# Fitting a helical minibinder to the N-terminus of an acyltransferase

A methionine, flexible and oily, sits at the very tip of the target, an acyltransferase from Gammaproteobacteria. Behind it come a short, leucine-bearing helix and a loop rich in polar groups. Together they form the site for a 65-residue minibinder.

Target sequence: MSIQNLAPLLVVGESTGSINLDGAEDFHAALSSMVGQAQSTVMLFTQELDPELYDQAEFIKAVSDTARSNKRCEIHILICNSSKVARSGHRLIELQKRLSSAIKIHNIPDTEPANNGEFVIVDGIAITHRFSMGFMQGSCEFKSPSEAQKKARYFDRVWRASSPCQEFRRLGI

Starting binder: SEELEQLLKSLMEEARELKSQIDRFEEEHAADPDDGPVRRVLRRANRRYNRVTNLMIEVYRLMQQ

Structure prediction before any mutation:
């Protein structure tokens, strides 16, 4: 029995308790369920938009469905180093180009203090957190308003100082 | 343990049944969602659903220890 069986039944803003995530499949289940329930905001703070986490069919579908079904949901992505995925391609970037009014990707400014964080916040109340970029271990909580709001305020401050990724702008046809 | 896994499986089955009942009730009353009695039924059903999912998480956390 794994989080993959539980995640579809959990409710953003209602289901309480922290769940440990171990391995990419645990993250896929938590992220797709959590993002698929977004009503107002999705905030993705990422180092390199790790394809193993975010270039996955269920995650892309969850983001796409949420962006299309709820026009008021804003999906904001802060990325520390965009060069690797800009060269190799990434389905979330392709999706952003098609849904540019709903999905925005910004670079974290070089002037920001180093932060090795990797997290997704949904509606300011739910959070999925990867503890370290070399490891596929973390936690999720479908209702953690104190922690989620703290990280959302941090995200918003960095967002205001950030700029759109030049590397991900539409290049023509 | 085997007992915790059986309990979790039972809780998940109950959650699925409640969710099916809630979804069906919402569909049947989609034309009048603000009716007082309808809203009270949904509130109580959702509270029970949330209690079940909270128990699911607690049992799952115990299994991880």
């Amino acid at each position: 029995m794994s989080i993959q069986n539980l995640a579809p039944l959990l409710v953003v803003g209602e289901s309480t308790g922290s769940i440990n995530l171990d391995g990419a499949e645990d993250f896929h289940a938590a992220l797709s369920s959590m993002v698929g329930q977004a009503q107002s905001t999705v905030m993705l703070f990422t180092q390199e938009l790790d394809p193993e986490l975010y270039d996955q069919a269920e995650f892309i579908k969850a983001v796409s469905d949420t962006a299309r079904s709820n026009k008021r949901c804003e999906i904001h992505i802060l990325i520390c180093n965009s060069s690797k995925v800009a060269r190799s391609g990434h389905r979330l970037i392709e999706l952003q180009k098609r849904l540019s009014s709903a999905i925005k990707i910004h670079n974290i400014p070089d002037t920001e203090p180093a932060n090795n964080g990797e997290f997704v916040i949904v509606d300011g109340i739910a959070i999925t957190h990867r503890f370290s970029m070399g490891f596929m271990q973390g936690s999720c909580e479908f209702k953690s308003p104190s922690e989620a709001q703290k990280k959302a305020r941090y995200f918003d401050r960095v967002w205001r100082a950030s700029s759109p990724c030049q590397e991900f702008r539409r290049l023509g046809i | 343990s085997e007992e915790l896994e059986q309990l979790l499986k039972s809780l998940m089955e109950e959650a699925r049944e409640l969710k099916s009942q809630i979804d069906r009730f919402e569909e049947e009353h989609a034309a009048d969602p603000d009716d007082g009695p309808v809203r009270r039924v949904l509130r109580r059903a959702n509270r029970r659903y949330n209690r079940v999912t909270n128990l699911m998480i607690e049992v799952y956390r115990l299994m991880q220890q």

All structures and shifts in binding described here come from computation, with none measured by experiment.

At the start, the binder's first helix lies against target Met1, Asn5 and Leu9. Its second helix meets both the target's helix and the stretch from Glu14 to Asn20. Each trial changes the binder, starting from the best design so far, and is judged against that design.

## 1. What does Asn50→Gly + Thr53→Pro do?

On the binder's second helix, Asn50 hydrogen-bonds to target Glu14, and Thr53 to target Ser15. The variant is predicted to bind far worse. It cannot be placed reliably on the target, plausibly because glycine and proline both destabilize helices.

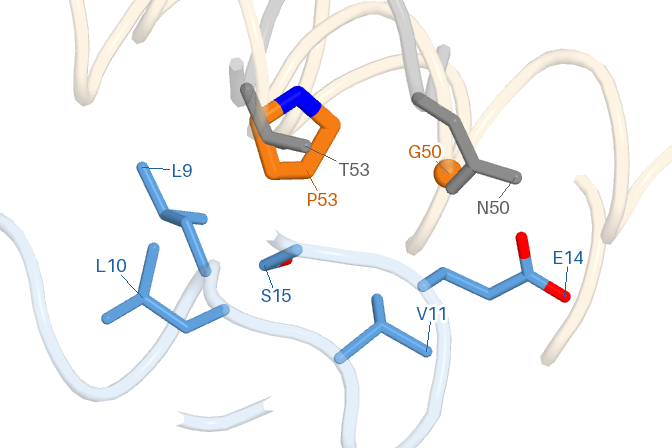
Asn50→Gly + Thr53→Pro near target Glu14 and Ser15, with old side chains gray, new ones orange and target residues blue. Here and below, any dashes link polar atoms that lie close in one sampled model; a bond that most other predictions lack is treated as absent in the text.

## 2. How does Arg61→Gln + Gln64→His fare?

Near the binder's end, Arg61 and Gln64 hydrogen-bond to the target backbone at Ser18 and Asn20, respectively. The pair is predicted to be neutral and is not kept. Gln61 preserves the Ser18 bond, while His64 only grazes target Met1, suggesting that the Asn20 bond is dispensable.

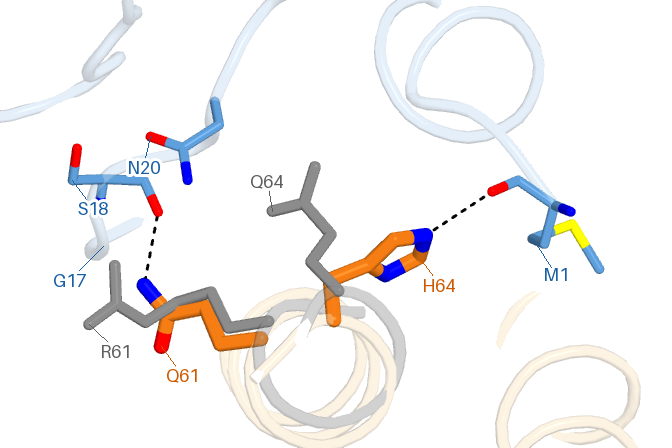
Arg61→Gln + Gln64→His with target Met1, Ser18 and Asn20.

## 3. What comes of Tyr49→Leu + Arg61→Glu?

Binder Tyr49 rests on target Val11 and hydrogen-bonds to the backbone of Leu9, while binder Arg61 bonds to that of Ser18. The modelled interaction gets weaker. Both bonds disappear and both new side chains make only glancing contact, so either change could be responsible.

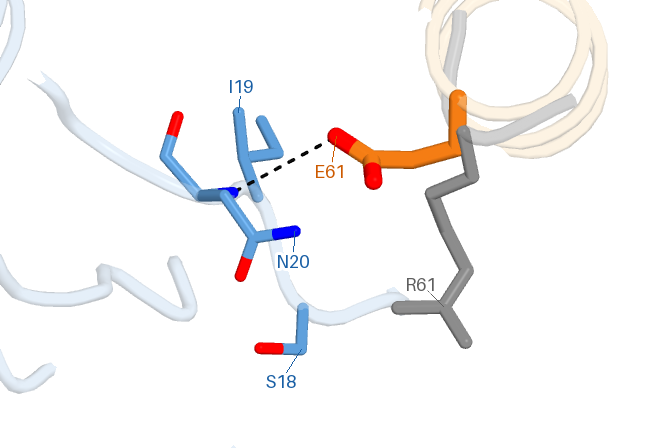
Arg61→Glu beside target Ser18, Ile19 and Asn20.

## 4. What happens with Tyr60→Trp?

Binder Tyr60 lies against target Ser2, Leu6 and Ile19 and hydrogen-bonds to the backbone of Ile3. The change is predicted to strengthen binding and is carried forward. Trp60 gives up that bond and Ile19 but covers target Met1, Ser2, Ile3 and Leu6, and binder Met56 now reaches Leu6 too. The broader ring probably suits this largely nonpolar patch.

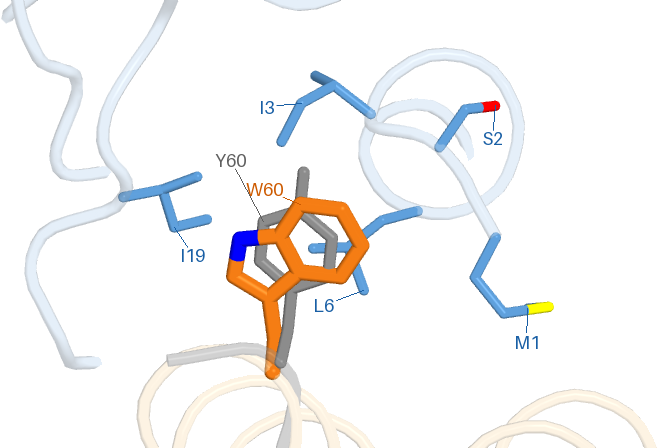
Tyr60→Trp among target Met1, Ser2, Ile3, Leu6 and Ile19.

## 5. Where does Asn54→Ala + Arg61→Met lead?

Binder Asn54 hydrogen-bonds to the backbone and side chain of target Thr16, and Arg61 to the target backbone at Ser18. This variant is expected to be a much weaker binder. Neither replacement keeps those bonds, and binder Ile57 loses touch with Thr16. The loop seems to need polar partners, though the blame cannot be divided.

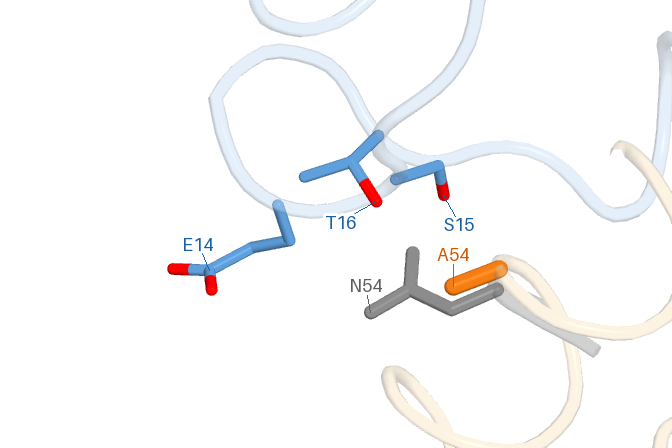
Asn54→Ala beside target Glu14, Ser15 and Thr16.

## 6. What is the effect of Arg16→Met + Tyr49→Gln?

Binder Arg16 leans on target Leu9, whose backbone bonds to binder Tyr49. The pair is predicted to weaken binding. Met16 still meets Leu9 and Gln49 retains target Val11, but the backbone bond is gone. Losing it and the aromatic ring with little in return may be the cost.

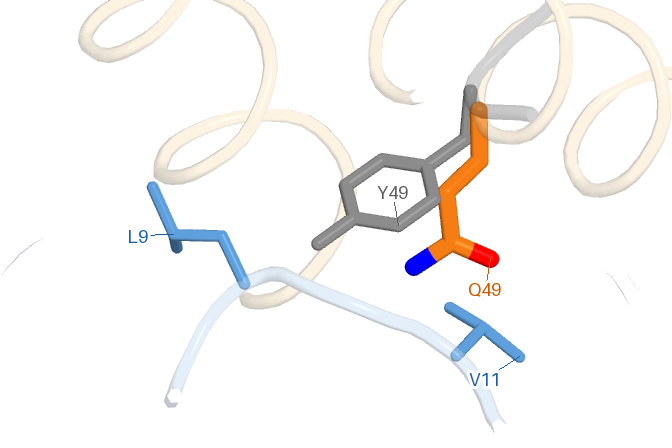
Tyr49→Gln with target Leu9 and Val11.

## 7. How does Ala15→His play out?

Ala15, on the binder's first helix, just brushes target Leu9. The change is predicted to be strongly deleterious. No dependable bound arrangement emerges, perhaps because the space around the alanine's methyl group cannot hold a ring.

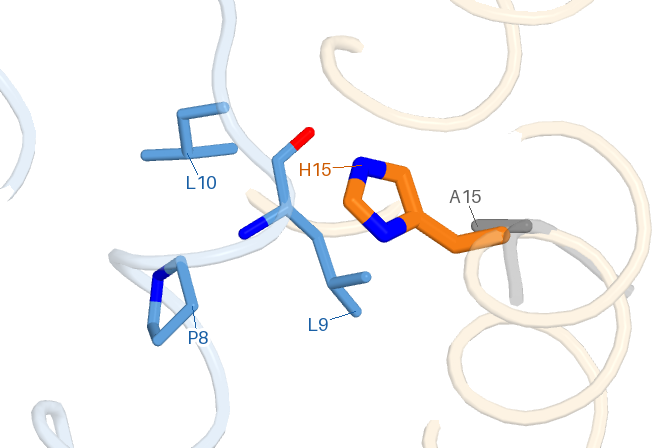
Ala15→His, overlaid on the earlier design's pose, near target Pro8, Leu9 and Leu10.

## 8. What about Leu8→Val + Ala15→Gln?

Binder Leu8 contacts target Met1, and Ala15 sits at the edge of target Leu9. The modelled interaction gets much weaker, and the binder's placement is again uncertain. Crowding at position 15 would fit both this trial and the previous one, although the shorter valine may contribute.

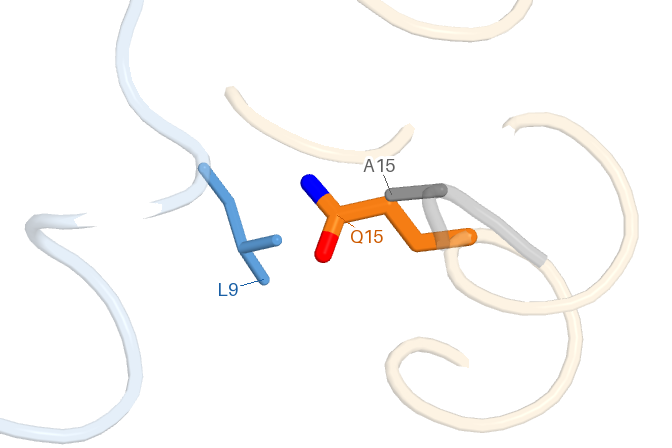
Ala15→Gln next to target Leu9.

## 9. What does Lys9→Thr do?

Binder Lys9 lies along target Met1. The change is predicted to be neutral, and lysine stays. Thr9 scarcely reaches the methionine, so this particular contact appears to add little.

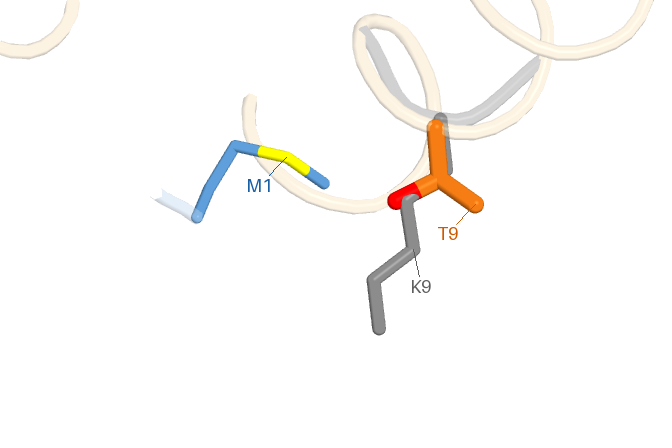
Lys9→Thr next to target Met1.

## 10. How does Ser20→Pro + Tyr49→Arg fare?

Binder Ser20 has no lasting contact with the target, while Tyr49 engages target Val11 and the Leu9 backbone. The variant is predicted to bind better, and both changes are kept.

Pro20 stays off the interface, and Arg49 holds Val11 without the backbone bond. Binder Ala15 settles onto Leu9, while binder Asn50 loosens from target Glu14. These contacts do not readily explain the gain, and neither change can be credited alone.

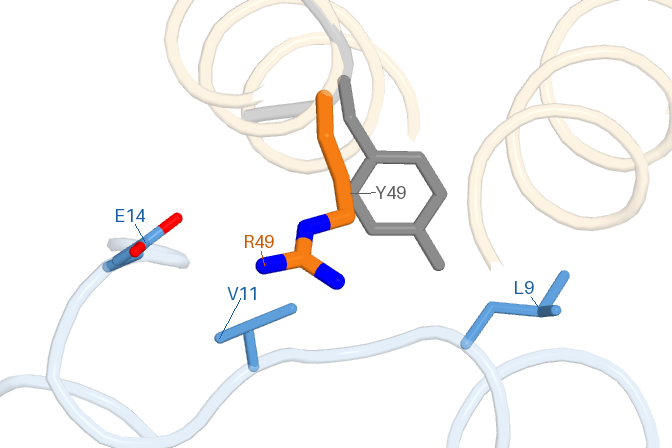
Tyr49→Arg with target Leu9, Val11 and Glu14.

## 11. What comes of Arg49→Tyr + Ile57→Phe?

Binder Arg49 touches target Val11, and Ile57 nestles among target Leu10, Ser15, Thr16, Gly17 and Ile19. The pair is predicted to weaken binding sharply. Tyr49 regains its backbone bond and Phe57 adds target Leu6, but binder Thr53 and Asn54 lose their hydrogen bonds to the loop. The bulky phenylalanine may wedge that loop away, on top of any cost of removing the arginine.

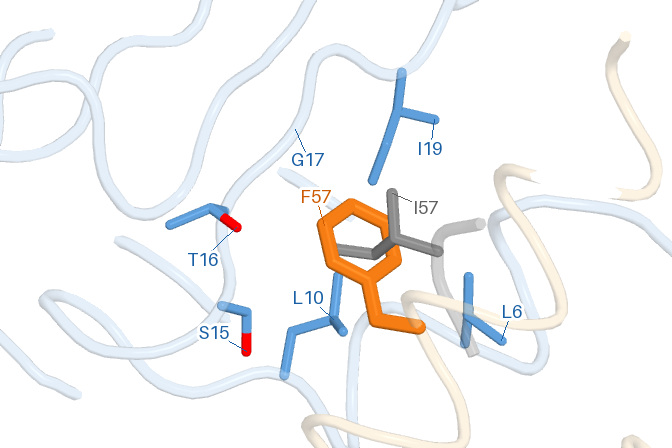
Ile57→Phe among target Leu6, Leu10, Ser15, Thr16, Gly17 and Ile19.

## 12. What happens with Lys9→Phe + Asn54→Leu?

Binder Lys9 touches target Met1, and Asn54 hydrogen-bonds to target Thr16. The result is expected to be a far weaker binder. Both replacements touch the same partners, but leucine's side chain cannot hydrogen-bond. Binder Ile57 also loses Thr16, and Arg61 its bond to target Ser18. As in trial 5, a nonpolar residue at 54 is the likely problem.

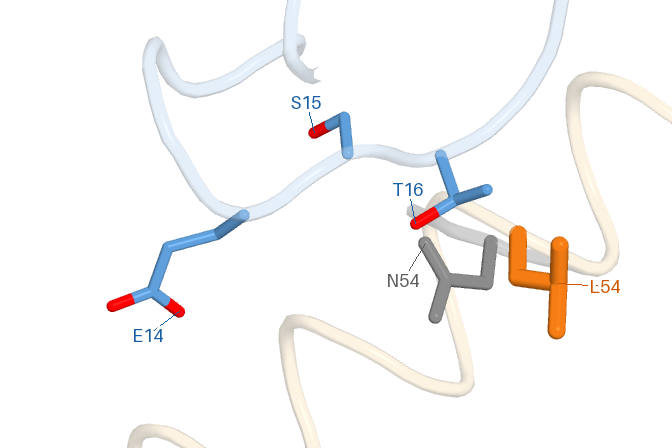
Asn54→Leu beside target Glu14, Ser15 and Thr16.

## 13. Where does Asn46→Arg + Asn50→Ala lead?

Both of these binder asparagines only skim target Glu14 at this stage. The pair is predicted to be beneficial and joins the best design so far. Arg46 remains peripheral, but Ala50 sits against Glu14, and binder Arg49 gains a salt bridge to it. A smaller neighbor may let the charges meet, or the added positive charge may help attract the glutamate.

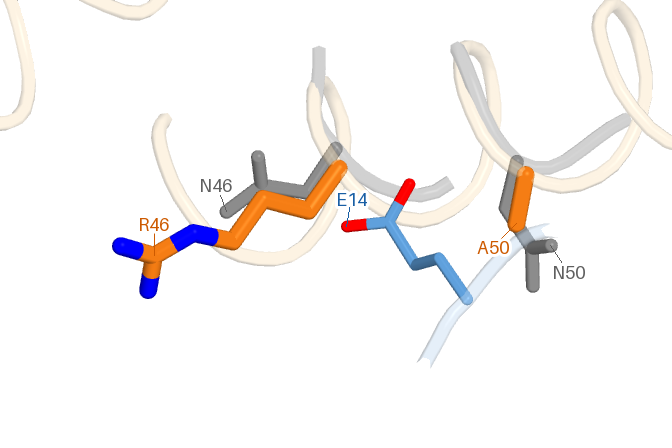
Asn46→Arg + Asn50→Ala around target Glu14.

## 14. What is the effect of Met56→Leu + Arg61→Leu?

Binder Met56 spans target Leu6 and Leu9, while Arg61 by now only grazes target Ser18. The variant is predicted to bind worse. The new leucines make much the same contacts, although binder Glu5 loses a contact it had acquired with target Met1. The contacts leave the cause unclear.

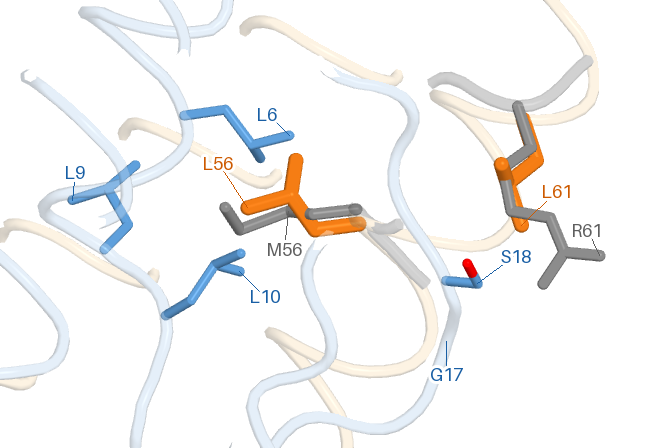
Met56→Leu + Arg61→Leu with target Leu6, Leu9 and Ser18.

## 15. How does Arg49→Tyr + Trp60→Tyr play out?

Binder Arg49 pairs with target Glu14, and Trp60 covers the target's N-terminal patch. With the original tyrosines restored, the modelled interaction gets weaker. Their bonds to the target backbone return, but the salt bridge goes, as does packing by binder Glu5, Ala50 and Met56. Charge pairing and broad coverage together seem worth more than those bonds.

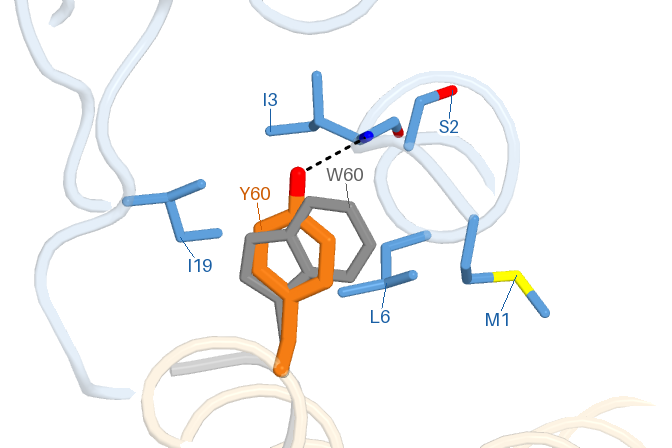
Trp60→Tyr among target Met1, Ser2, Ile3, Leu6 and Ile19.

## 16. What about Glu5→Gln + Thr53→Val?

Binder Glu5 rests on target Met1, and Thr53 hydrogen-bonds to target Ser15. The pair is predicted to be highly deleterious. Gln5 disengages, Val53 makes only faint contact, and binder Ala15 and Arg49 lose contacts too, including the salt bridge. Valine has threonine's shape without its hydroxyl, which points to the Ser15 bond as an anchor, though the change is not tested alone.

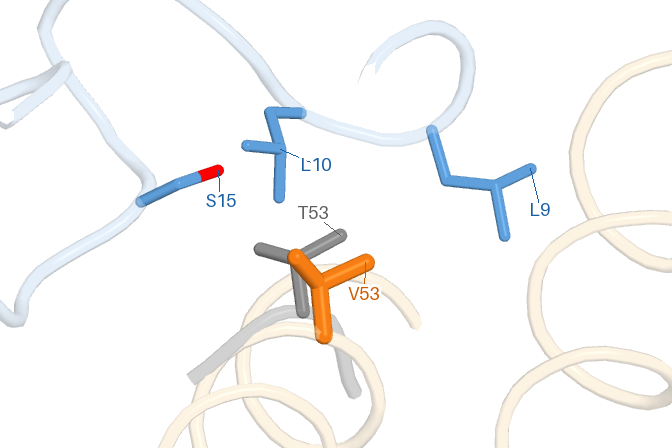
Thr53→Val near target Leu9, Leu10 and Ser15.

## 17. What does Arg48→Lys + Asn54→Ser do?

Binder Arg48 has no consistent target partner, while Asn54 bonds to target Thr16. The pair is predicted to be neutral and is not adopted. Lys48 stays uninvolved, and Ser54 reproduces the bonds to Thr16's backbone and side chain. Hydrogen bonding appears to matter more here than exact size.

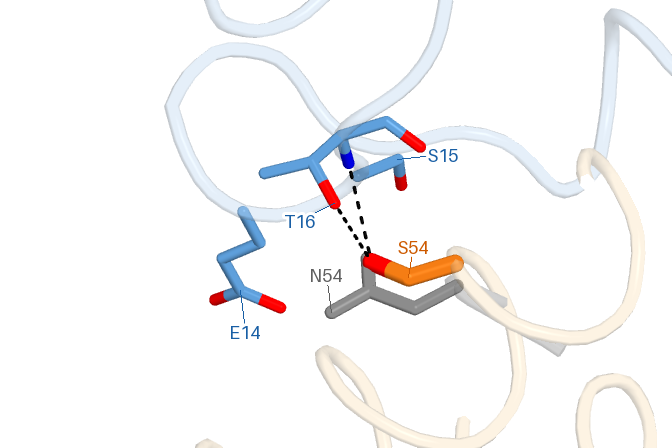
Asn54→Ser beside target Glu14, Ser15 and Thr16.

## What does this target want from a binder?

The best design overall comes from trial 13 and carries Ser20→Pro + Asn46→Arg + Tyr49→Arg + Asn50→Ala + Tyr60→Trp. It is predicted to bind far better than the start, with a confidently modelled interface.

Final binder: SEELEQLLKSLMEEARELKPQIDRFEEEHAADPDDGPVRRVLRRARRRRARVTNLMIEVWRLMQQ

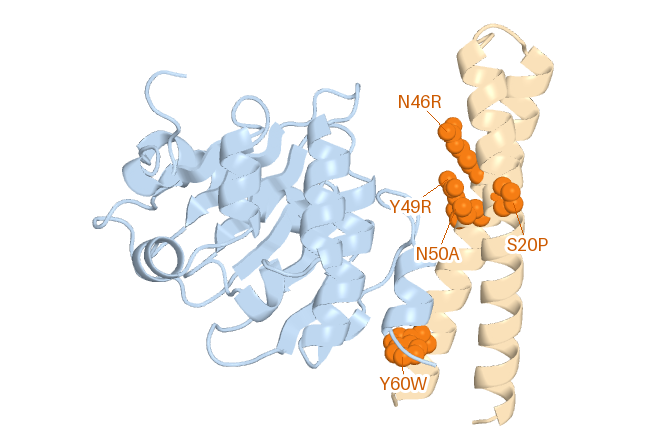
The final complex, with the target pale blue, the binder pale orange and side chains that differ from the start as orange spheres.

Along the target's N-terminus and helix, the predictions favor broad nonpolar coverage. Binder Trp60 covers target Met1, Ser2, Ile3 and Leu6, while binder Met12 and Met56 meet target Leu9 alongside a small Ala15.

Along the loop, they favor hydrogen bonds from the binder's second helix: threonine at 53 for target Ser15, and asparagine or serine at 54 for target Thr16, with binder Ile57 filling the space beside them. Near target Glu14, they prefer a salt-bridging arginine at binder position 49, accompanied by Ala50 and Arg46. Binder positions 9, 48 and 64 appear more forgiving.

The predictions argue against larger residues at binder position 15 and, on the evidence of paired changes, against nonpolar side chains at 53, 54 or 61, a bulky ring at 57, and helix breakers in the middle of the second helix.